Q: The target is a bacterial peptide methionine sulfoxide reductase, or possibly one domain of it: MEWLTALNTYPHGYSEAWFDGRRYGVTRHRHVQGRAETFYAERLGGQDVISCNVYHTHVPLLKPCEMSAEKVIDFLIRSRPITTA

The starting antibody Fv, numbered sequentially along each chain, is: VH: EVQLQESGPSLVKPSQTLSLTCSVTGDSITNDAWSWIRKFPGNKLEYMGYINTEGGAEYHPSLKSRISITRDTSKNQHYLQLSSVTTEDTATYYCANYPQGYWGEGTLVTVSA VL: DIVLTQSPATLSVTPGDSVSLSCRASQSVIIILHWYQQKSHESPRLLIKYAKTLESGIPSRFSGSGSGTDFTLSINSVETEDFGMYFCQQKYIQFPTFGGGTKLEIK

The two are predicted to dock like this:
């Protein structure tokens, strides 16, 4: 799954990324139960949100939060994590 | 270095419109989103609304009917207008980065007859 | 609205003590919880962003922890300059809100 590979390029916790020439604050959060995580990104200085839950069952499930799956997958595939020096 | 400064009248009469200016130096206001936040007597903070880089604004639902946040990019300023004020609108008003970041010094506005 | 409940409302300590301040959210904000300090006659200052990321220029005696609904700001060995108000703020999928604050004061 291309979106799952892209998700796994993000560190857990807070990080930042570029998407369409804009900076996003990114949160990748693993829930204590172990098989679910939340991916949340917000445009810094703007009004755009990417939000989903991912359930790591034997078939990984992406569940968007009040938006289309296409929006979330597009962000995951095309965004670029900012590495800290 | 980005700095924010609130300005406007310190005393407003009930039923009037409260109007404040946030002057930004050290960066263009089109590069970021900007918020208005107020602190009531007793230290309660209320997030009032913000204006994004495209000039669109979003407001707290409880204030939506009487709040306006606008900007003038040529002056590098953004503005708060709060209509039909009562004494319950007495607070220190701050401008700040959205969604978190730096705050201005704040300006106390008293609503009194 | 997501309600943030801070406790205690007031915390009286002696410089050198270590303390923890609590912020509880009415629903999960995952880690999108920020901490501010406001001293007398000053504007609020961002201390911690995204639950535990220390803002540049903030002393390492400040730390944050928690996720979901329960969050803690810790100050290891309180200094005299640390007295003042502490607020938590969330900005997740709903409109931003603040906690009621904790006043840290000298015993």
């Amino acid at each position: 799954m291309e979106w799952l590979t892209a998700l796994n390029t993000y560190p857990h916790g807070y990080s930042e990324a570029w998407f369409d020439g804009r900076r996003y604050g990114v949160t990748r959060h693993r829930h204590v139960q172990g098989r679910a995580e939340t991916f949340y990104a917000e445009r810094l200085g703007g009004q755009d949100v990417i939000s989903c839950n991912v359930y790591h069952t034997h078939v990984p499930l992406l569940k968007p939060c009040e938006m289309s799956a296409e929006k979330v997958i597009d962000f995951l595939i095309r965004s670029r994590p900012i590495t800290t020096a | 270095e980005v700095q924010l400064q609130e300005s406007g009248p310190s005393l407003v009469k009930p039923s009037q419109t409260l109007s404040l200016t946030c002057s930004v130096t050290g960066d263009s206001i089109t590069n970021d989103a900007w918020s208005w936040i107020r602190k009531f007597p007793g230290n309660k903070l209320e997030y009032m609304g913000y204006i994004n880089t495209e000039g669109g604004a979003e407001y707290h639902p409880s204030l939506k009917s009487r709040i306006s946040i606008t900007r003038d990019t040529s002056k590098n300023q953004h503005y708060l207008q709060l209509s039909s004020v009562t004494t319950e609108d007495t607070a220190t008003y701050y401008c700040a980065n959205y969604p978190q970041g730096y705050w201005g010094e704040g300006t106390l506005v008293t609503v009194s007859a | 609205d997501i309600v943030l409940t801070q406790s205690p409302a007031t915390l009286s300590v002696t410089p050198g003590d270590s303390v923890s301040l609590s912020c509880r959210a009415s629903q999960s904000v995952i880690i999108i919880l920020h901490w501010y300090q406001q001293k007398s006659h000053e504007s609020p200052r961002l201390l911690i962003k995204y639950a535990k990321t220390l803002e540049s220029g903030i002393p390492s005696r400040f730390s944050g922890s928690g996720s979901g609904t329960d969050f803690t700001l810790s100050i290891n060995s309180v200094e005299t300059e640390d007295f003042g108000m502490y607020f938590c703020q969330q900005k997740y999928i709903q409109f931003p809100t603040f906690g009621g604050g904790t006043k840290l004061e000298i015993k």

A: All the structures and binding effects here are computed predictions, not experimental measurements.

Q: Does VL Tyr50→Gln help or hurt?

A: It is predicted to hurt badly. VL Tyr50, in CDR-L2, rests against Tyr14 on a target strand, and with glutamine the model finds no reliable binding position. A flexible amide probably cannot replace what tyrosine offers that aromatic neighbour. The starting design remains the baseline.

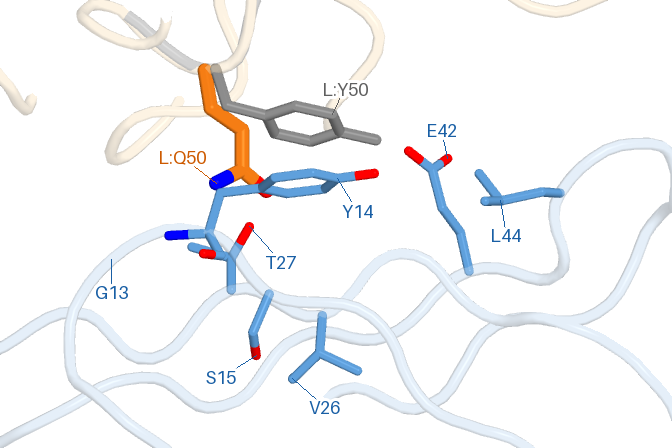
VL Tyr50→Gln near target Tyr14, Thr27 and Glu42, with the old side chain gray, the new one orange and target residues blue. The close-ups each come from a single predicted structure, whose polar contacts are dashed; a bond that most other predictions lack is treated as absent in the text.

Q: How does VL Lys91→Arg alter the way the binder recognises the target?

A: Predicted recognition worsens. VL Lys91, in CDR-L3, only grazes target Tyr40 and Glu42, yet the arginine variant has no convincing placement. The positive charge is preserved, so the bulkier end of arginine may be the difficulty. Lysine stays.

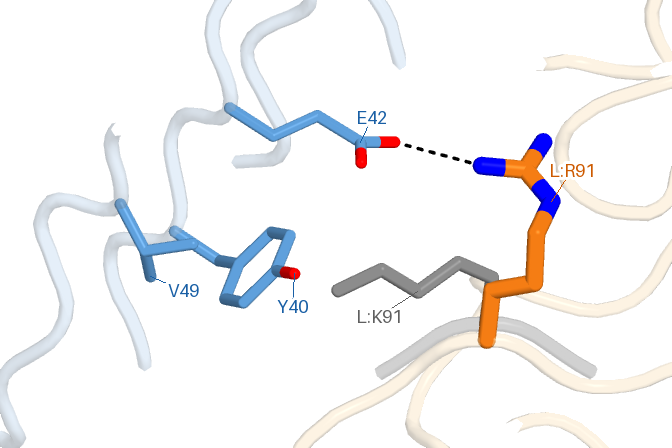
VL Lys91→Arg with target Tyr40, Glu42 and Val49.

Q: Tell me whether VH Thr53→Glu affects how the binder binds the target.

A: It seems to: predicted binding improves. The CDR-H2 threonine hydrogen-bonds to target Arg43 and lies against Gly45. Glutamate instead forms a salt bridge with Arg43, packs against it and Gly46, and hydrogen-bonds to the backbone of Gln47. Its charge and longer reach plausibly suit an arginine beside a loop with exposed backbone.

The neighbours adjust too. VH Glu54 loses its salt bridges to target Arg22 and Arg43, while the VH Asn31 backbone gains a hydrogen bond to Arg43. VH Asp32 meets target Gly45, and VH Ala33 moves its packing from Gly45 to Gly46. This design becomes the baseline.

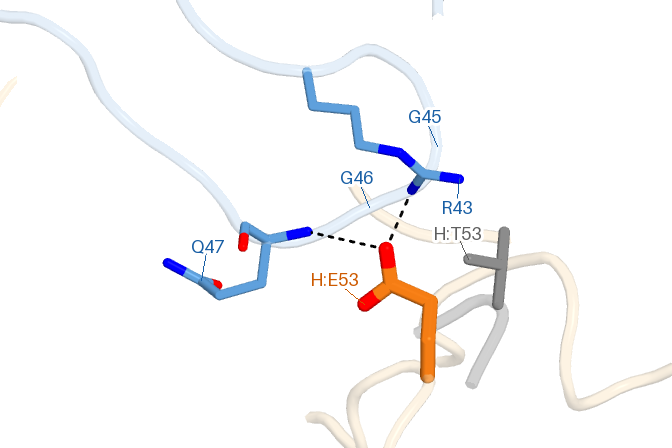
VH Thr53→Glu with target Arg43, Gly45, Gly46 and Gln47.

Q: What happens to binding of the target when the binder carries VH Gln100→Arg?

A: Binding probably improves, according to the model. The CDR-H3 glutamine has no lasting contact with the target, whereas arginine lies against target Leu44, and the adjacent VH Pro99 now touches Leu44 and Gly45. No new salt bridge appears, so the gain may come from arginine's long side chain helping to cover the target loop. The baseline now carries VH Thr53→Glu + Gln100→Arg.

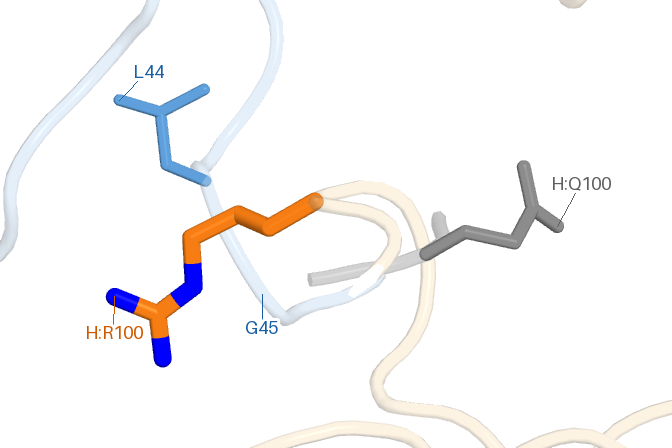
VH Gln100→Arg with target Leu44 and Gly45.

Q: On this baseline, is the VL Tyr50→Gln variant an improvement or a regression in binding?

A: A large predicted regression. Here the tyrosine both packs against target Tyr14 and hydrogen-bonds to Glu42, and glutamine again leaves the complex without a dependable arrangement. Although an amide can form hydrogen bonds, it apparently cannot do both jobs. The change is dropped.

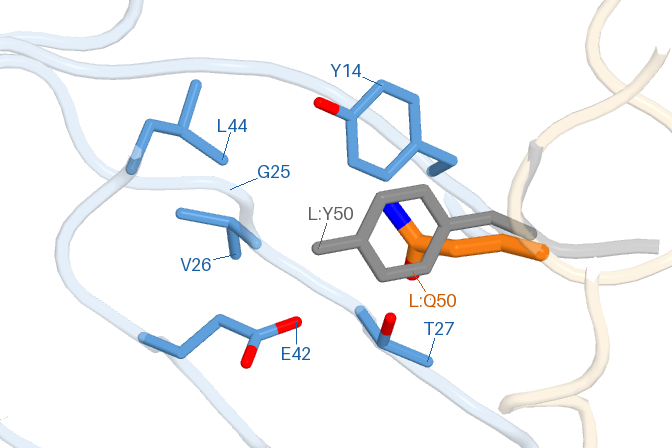
VL Tyr50→Gln with target Tyr14, Thr27, Glu42 and Leu44.

Q: Give a verdict on VL Lys91→Arg in this background: tighter, looser, or the same binding?

A: Much looser, by prediction. Lysine lightly touches target Tyr40 and Glu42, while arginine forms a salt bridge with target Glu66 in a shifted binding position. The hydrogen bonds from VH Asn31 to target Arg43 and from VH Tyr50 to target Gln47 disappear, as does VH Glu53's packing on target Gly46. A new salt bridge can come at the expense of established contacts, and lysine is kept.

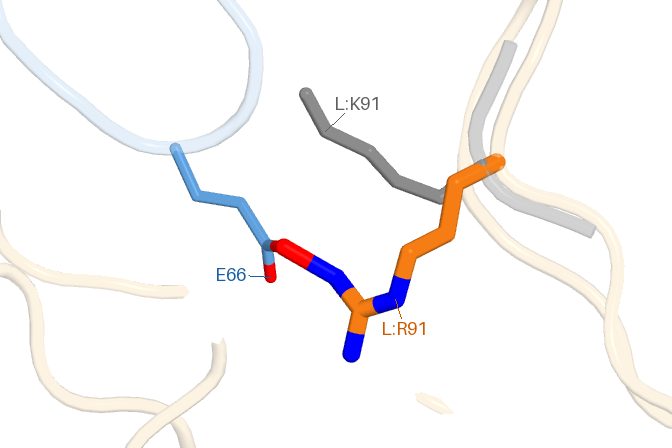
VL Lys91→Arg with target Glu66, in an overlay of the two models.

Q: Does VL Thr53→Gly help or hurt?

A: It hurts considerably in the prediction. This CDR-L2 threonine sits against target Tyr14, and with glycine no trustworthy complex emerges. Removing the side chain takes away a packing surface and may also loosen the loop that presents VL Tyr50. The baseline is unchanged.

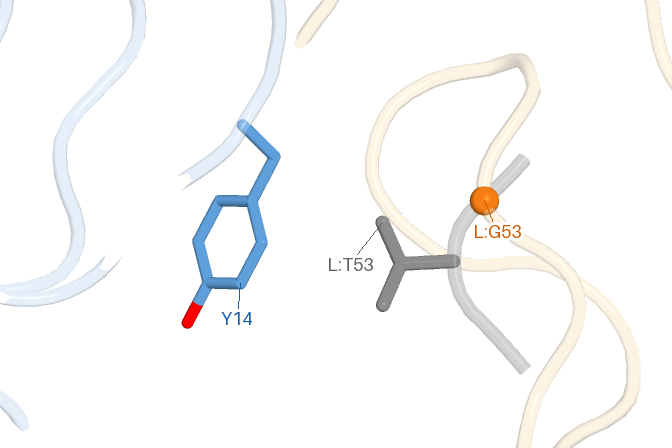
VL Thr53→Gly with target Tyr14.

Q: How does VH Pro99→Val alter recognition of the target?

A: Modelled recognition worsens sharply. The CDR-H3 proline lies against target Leu44 and Gly45, but the valine variant cannot be placed with confidence. Valine is similarly small and nonpolar, which suggests that proline's ring shape or its restraint on the backbone matters. Proline stays.

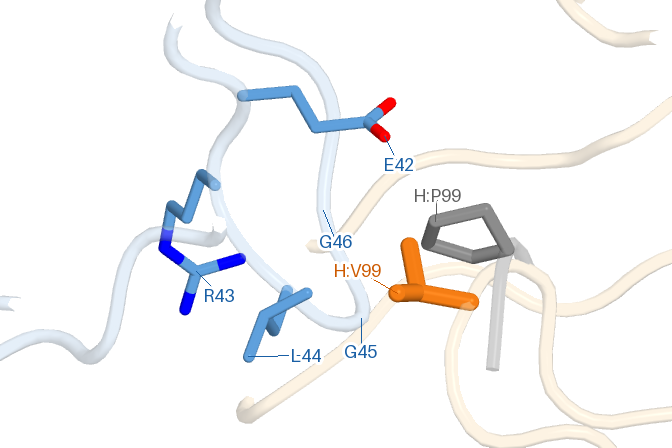
VH Pro99→Val with target residues Glu42 through Gly46.

Q: Tell me whether VH Tyr98→Thr affects binding.

A: It seems to: predicted binding weakens greatly. VH Tyr98, also in CDR-H3, only brushes target Gly45 and Gly46, yet threonine leaves the model unsure where the binder sits. Such faint contacts don't explain so large a loss; the tyrosine may support the binder's own loop shape. It is retained.

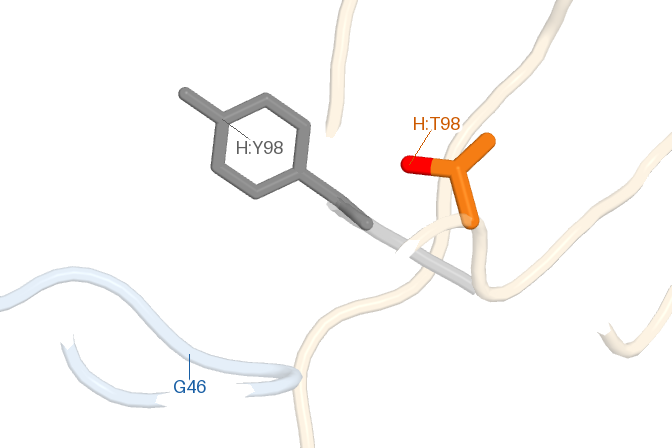
VH Tyr98→Thr with target Gly46.

Q: What happens to binding when the binder carries VL Lys49→His?

A: Predicted binding probably deteriorates. This framework lysine, just before CDR-L2, forms a salt bridge with target Glu16. Histidine, shorter and mostly uncharged, rests against target Tyr14 instead. VL Tyr50 gains packing on target Glu42, but VH Glu53 loses its contacts with target Gly46 and Gln47, and VH Pro99 leaves target Leu44. The added packing seems a poor exchange for the charge pair, and the baseline stands.

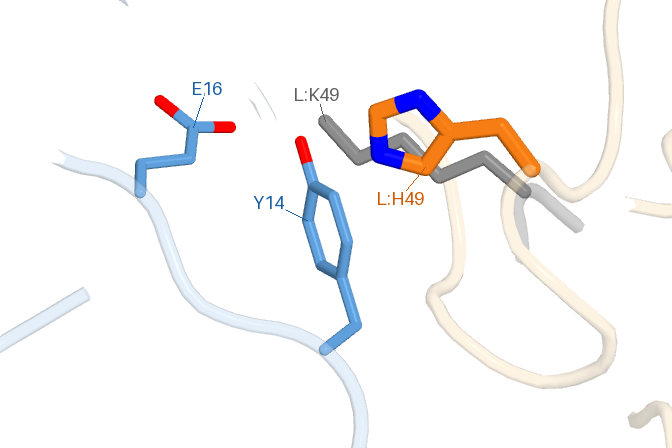
VL Lys49→His with target Tyr14 and Glu16.

Q: In terms of binding, is VH Tyr98→Phe an improvement or a regression over the baseline?

A: A large regression in the model. Tyrosine's contact with target Gly45 and Gly46 is marginal, but phenylalanine yields no credible binding position. Only the hydroxyl is removed, so it may have a structural role that the target contacts don't reveal. Since threonine also fares badly, neither a ring nor a hydroxyl alone appears sufficient. The change is discarded.

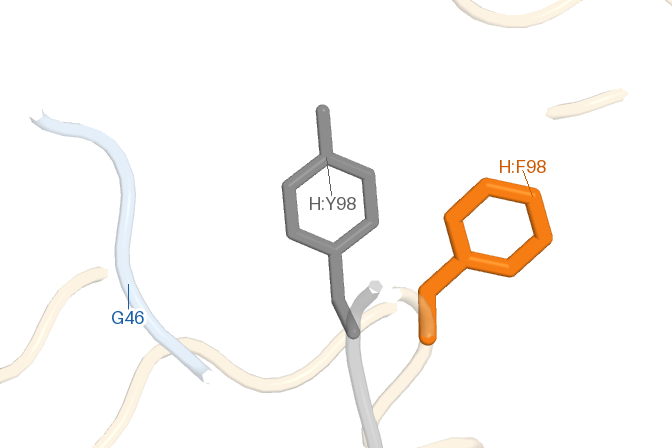
VH Tyr98→Phe with target Gly46.

Q: Your verdict on VL Tyr92→His: tighter, looser, or the same?

A: Far looser, as computed. This CDR-L3 tyrosine packs against target Tyr40 and hydrogen-bonds to it through its own backbone. With histidine, the binder's placement becomes uncertain. That backbone bond is still chemically possible, so the smaller, more polar ring may be failing to supply the packing that supports it. Tyrosine remains.

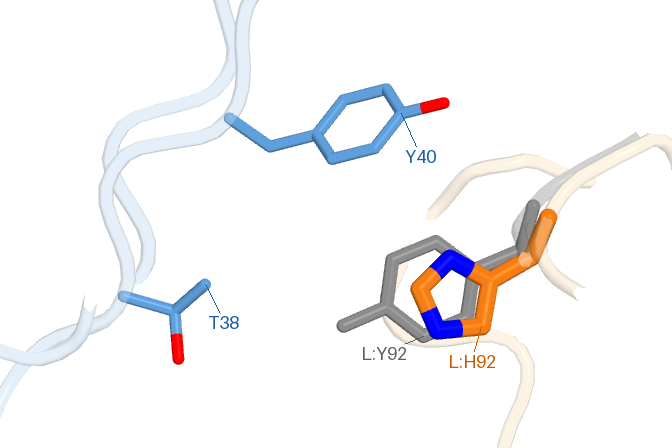
VL Tyr92→His with target Thr38 and Tyr40.

Q: Does VH Tyr98→Ile help or hurt?

A: It is expected to hurt severely. Where tyrosine skims target Gly45 and Gly46, isoleucine skims Glu66, with the binder repositioned. VH Ala33 loses its backbone hydrogen bond with target Gly45 and its packing on Gly46, and VH Tyr50 loses its bond to target Gln47. Together with the threonine and phenylalanine results, this suggests that the whole tyrosine helps hold the heavy chain in place on the target loop. The baseline keeps it.

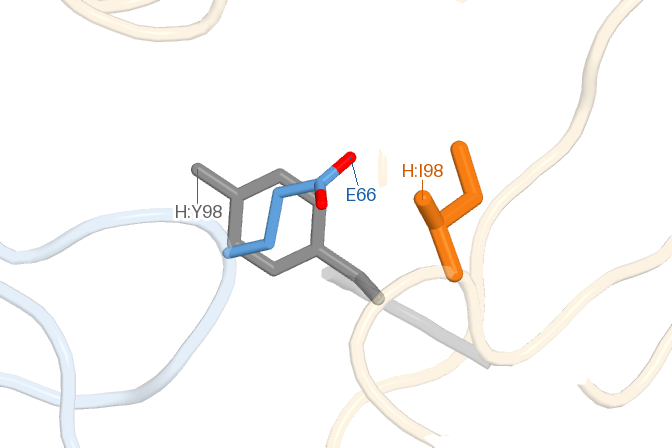
VH Tyr98→Ile with target Glu66, in an overlay of the two models.

Q: How does VL Tyr50→Phe alter recognition?

A: Recognition is predicted to worsen greatly, with no well-defined complex. Phenylalanine keeps a ring that could meet target Tyr14 but lacks the hydroxyl that bonds to Glu42. Taken with the glutamine results, this implies that the site needs ring and hydroxyl together. The change is not carried forward.

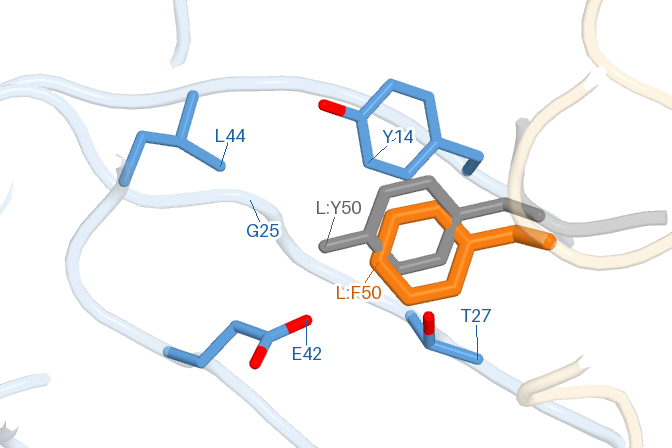
VL Tyr50→Phe with target Tyr14, Thr27, Glu42 and Leu44.

Q: Tell me whether VL Ile31→Leu affects binding.

A: It doesn't appear to: predicted binding is about the same. The CDR-L1 isoleucine touches target Gly13, Tyr14 and Thr27, and leucine keeps the Gly13 and Thr27 contacts. VH Glu53 also loses packing on target Arg43, and VH Pro99 on target Gly45, with little net effect. A nonpolar side chain of equal size seems to serve, but without a gain the baseline keeps isoleucine.

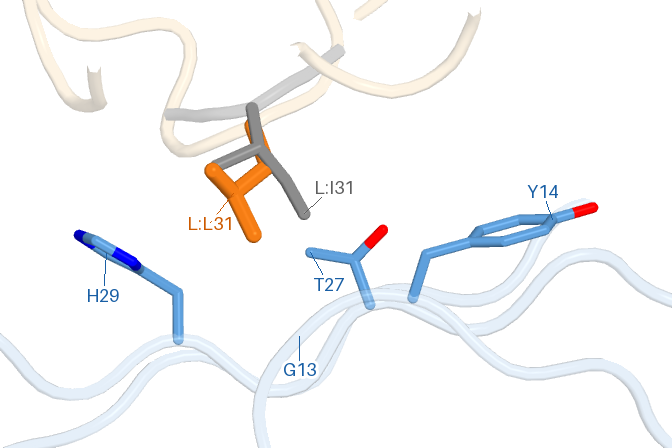
VL Ile31→Leu with target Gly13, Tyr14, Thr27 and His29.

Q: What happens to binding with VL Ile30→Pro?

A: It probably deteriorates a great deal, by the model's account. This CDR-L1 isoleucine rests on target His29, whereas proline meets Tyr40 as the binder shifts. VH Asp32 gains a salt bridge with target Arg23 but leaves Gly45, and the backbone hydrogen bonds from VH Asn31 and Ala33 to target Arg43 and Gly45 are lost. Proline may reach less far or bend CDR-L1 unfavourably. Isoleucine stays.

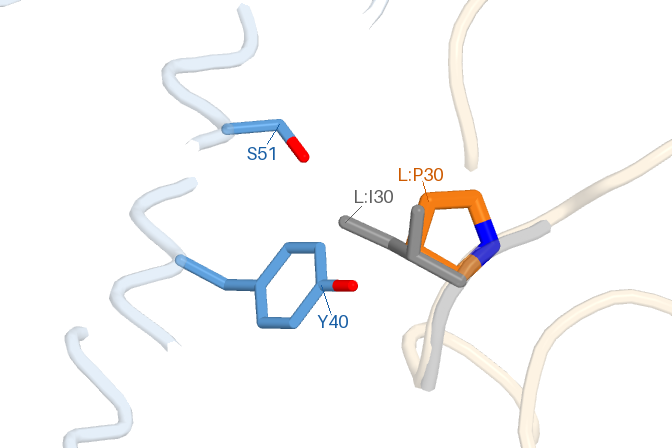
VL Ile30→Pro with target Tyr40 and Ser51, in an overlay of the two models.

Q: Is VL Ile31→Tyr an improvement or a regression in binding?

A: A predicted regression. Tyrosine packs against target Thr38 and Tyr40 in place of Gly13, Tyr14 and Thr27, and the binder moves. VH Glu54 regains its salt bridge with target Arg22, but VH Asn31 and Ala33 lose their backbone bonds to the target. As leucine is tolerated here, the larger ring may simply not fit the original site. The baseline holds.

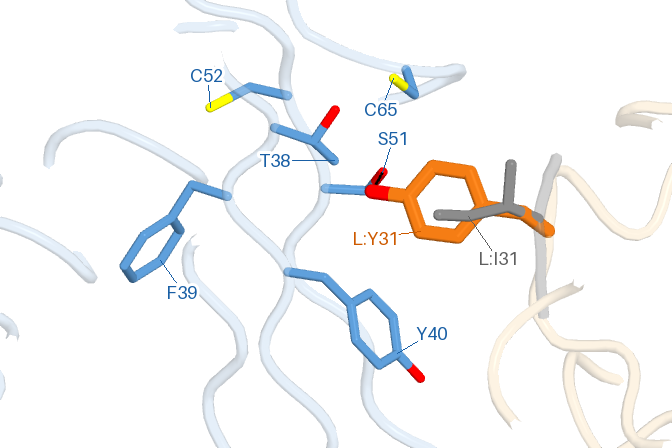
VL Ile31→Tyr with target Thr38, Tyr40 and Ser51, in an overlay of the two models.

Q: Give a verdict on VH Tyr50→Leu: tighter, looser, or the same?

A: Tighter, in the prediction. This CDR-H2 tyrosine packs against target Gln47 and hydrogen-bonds to it, while leucine hardly reaches it. However, VH Asn97 now packs on target Gly45 and hydrogen-bonds to its backbone, and VH Arg100 meets Gly45 as well, while VH Pro99 loses its contacts with target Leu44 and Gly45. Leucine's own contact doesn't account for the gain; the smaller side chain may let CDR-H3 settle better against the loop. This becomes the baseline.

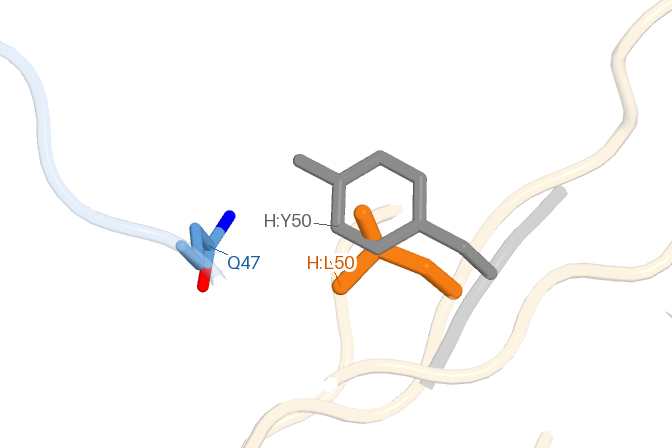
VH Tyr50→Leu with target Gln47.

Q: Which design is best overall?

A: The one with VH Tyr50→Leu + Thr53→Glu + Gln100→Arg and an unchanged VL. It is predicted to bind far better than the starting design, although its modelled interface is only moderately certain.

Its sequence is: VH: EVQLQESGPSLVKPSQTLSLTCSVTGDSITNDAWSWIRKFPGNKLEYMGLINEEGGAEYHPSLKSRISITRDTSKNQHYLQLSSVTTEDTATYYCANYPRGYWGEGTLVTVSA VL: DIVLTQSPATLSVTPGDSVSLSCRASQSVIIILHWYQQKSHESPRLLIKYAKTLESGIPSRFSGSGSGTDFTLSINSVETEDFGMYFCQQKYIQFPTFGGGTKLEIK

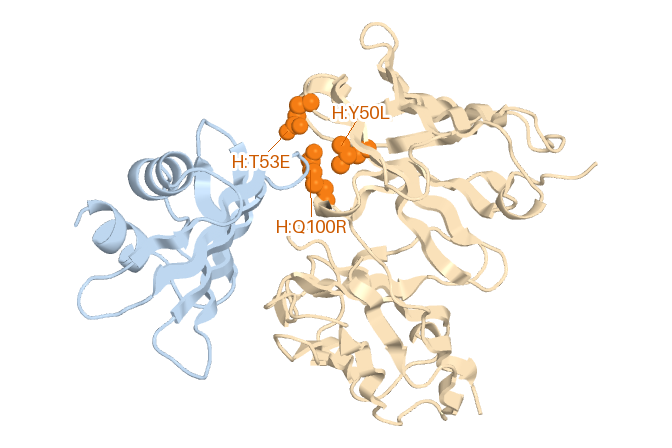
The whole final complex, with the target pale blue, the binder pale orange and side chains that differ from the start shown as orange spheres.

Q: What does this target want from a binder?

A: The predictions favor a heavy chain fitted closely around target Arg43 and the Leu44–Gln47 loop. VH Glu53 and Asp32 supply negative charge for Arg43. VH Ala33 and Asn97 hydrogen-bond to the backbone of target Gly45, and VH Asn52 and Glu58 bond to target Gln47. A long arginine suits VH position 100, and leucine is preferred to tyrosine at VH position 50. VH Tyr98 and Pro99 seem worth preserving for loop shape, despite little direct contact.

On the target's strands, the predictions favor the original light chain. Aliphatic VL Ile30, Ile31 and Ile32 cover the patch around target Thr27, with leucine acceptable at 31. VL Tyr50 offers a ring to target Tyr14 and a hydroxyl to Glu42, with VL Thr53 packing alongside, and VL Tyr92 meets target Tyr40. VL Lys49 and Lys91 pair with target Glu16 and Glu42, respectively.

They argue against replacing VH Tyr98, VL Tyr50 or VL Tyr92, even with similar rings, and against swapping either lysine for the alternatives tried. They also disfavor glycine at VL position 53, proline or added bulk in CDR-L1, and new contacts gained by pulling the heavy chain out of its fit with target Arg43 and the adjoining loop.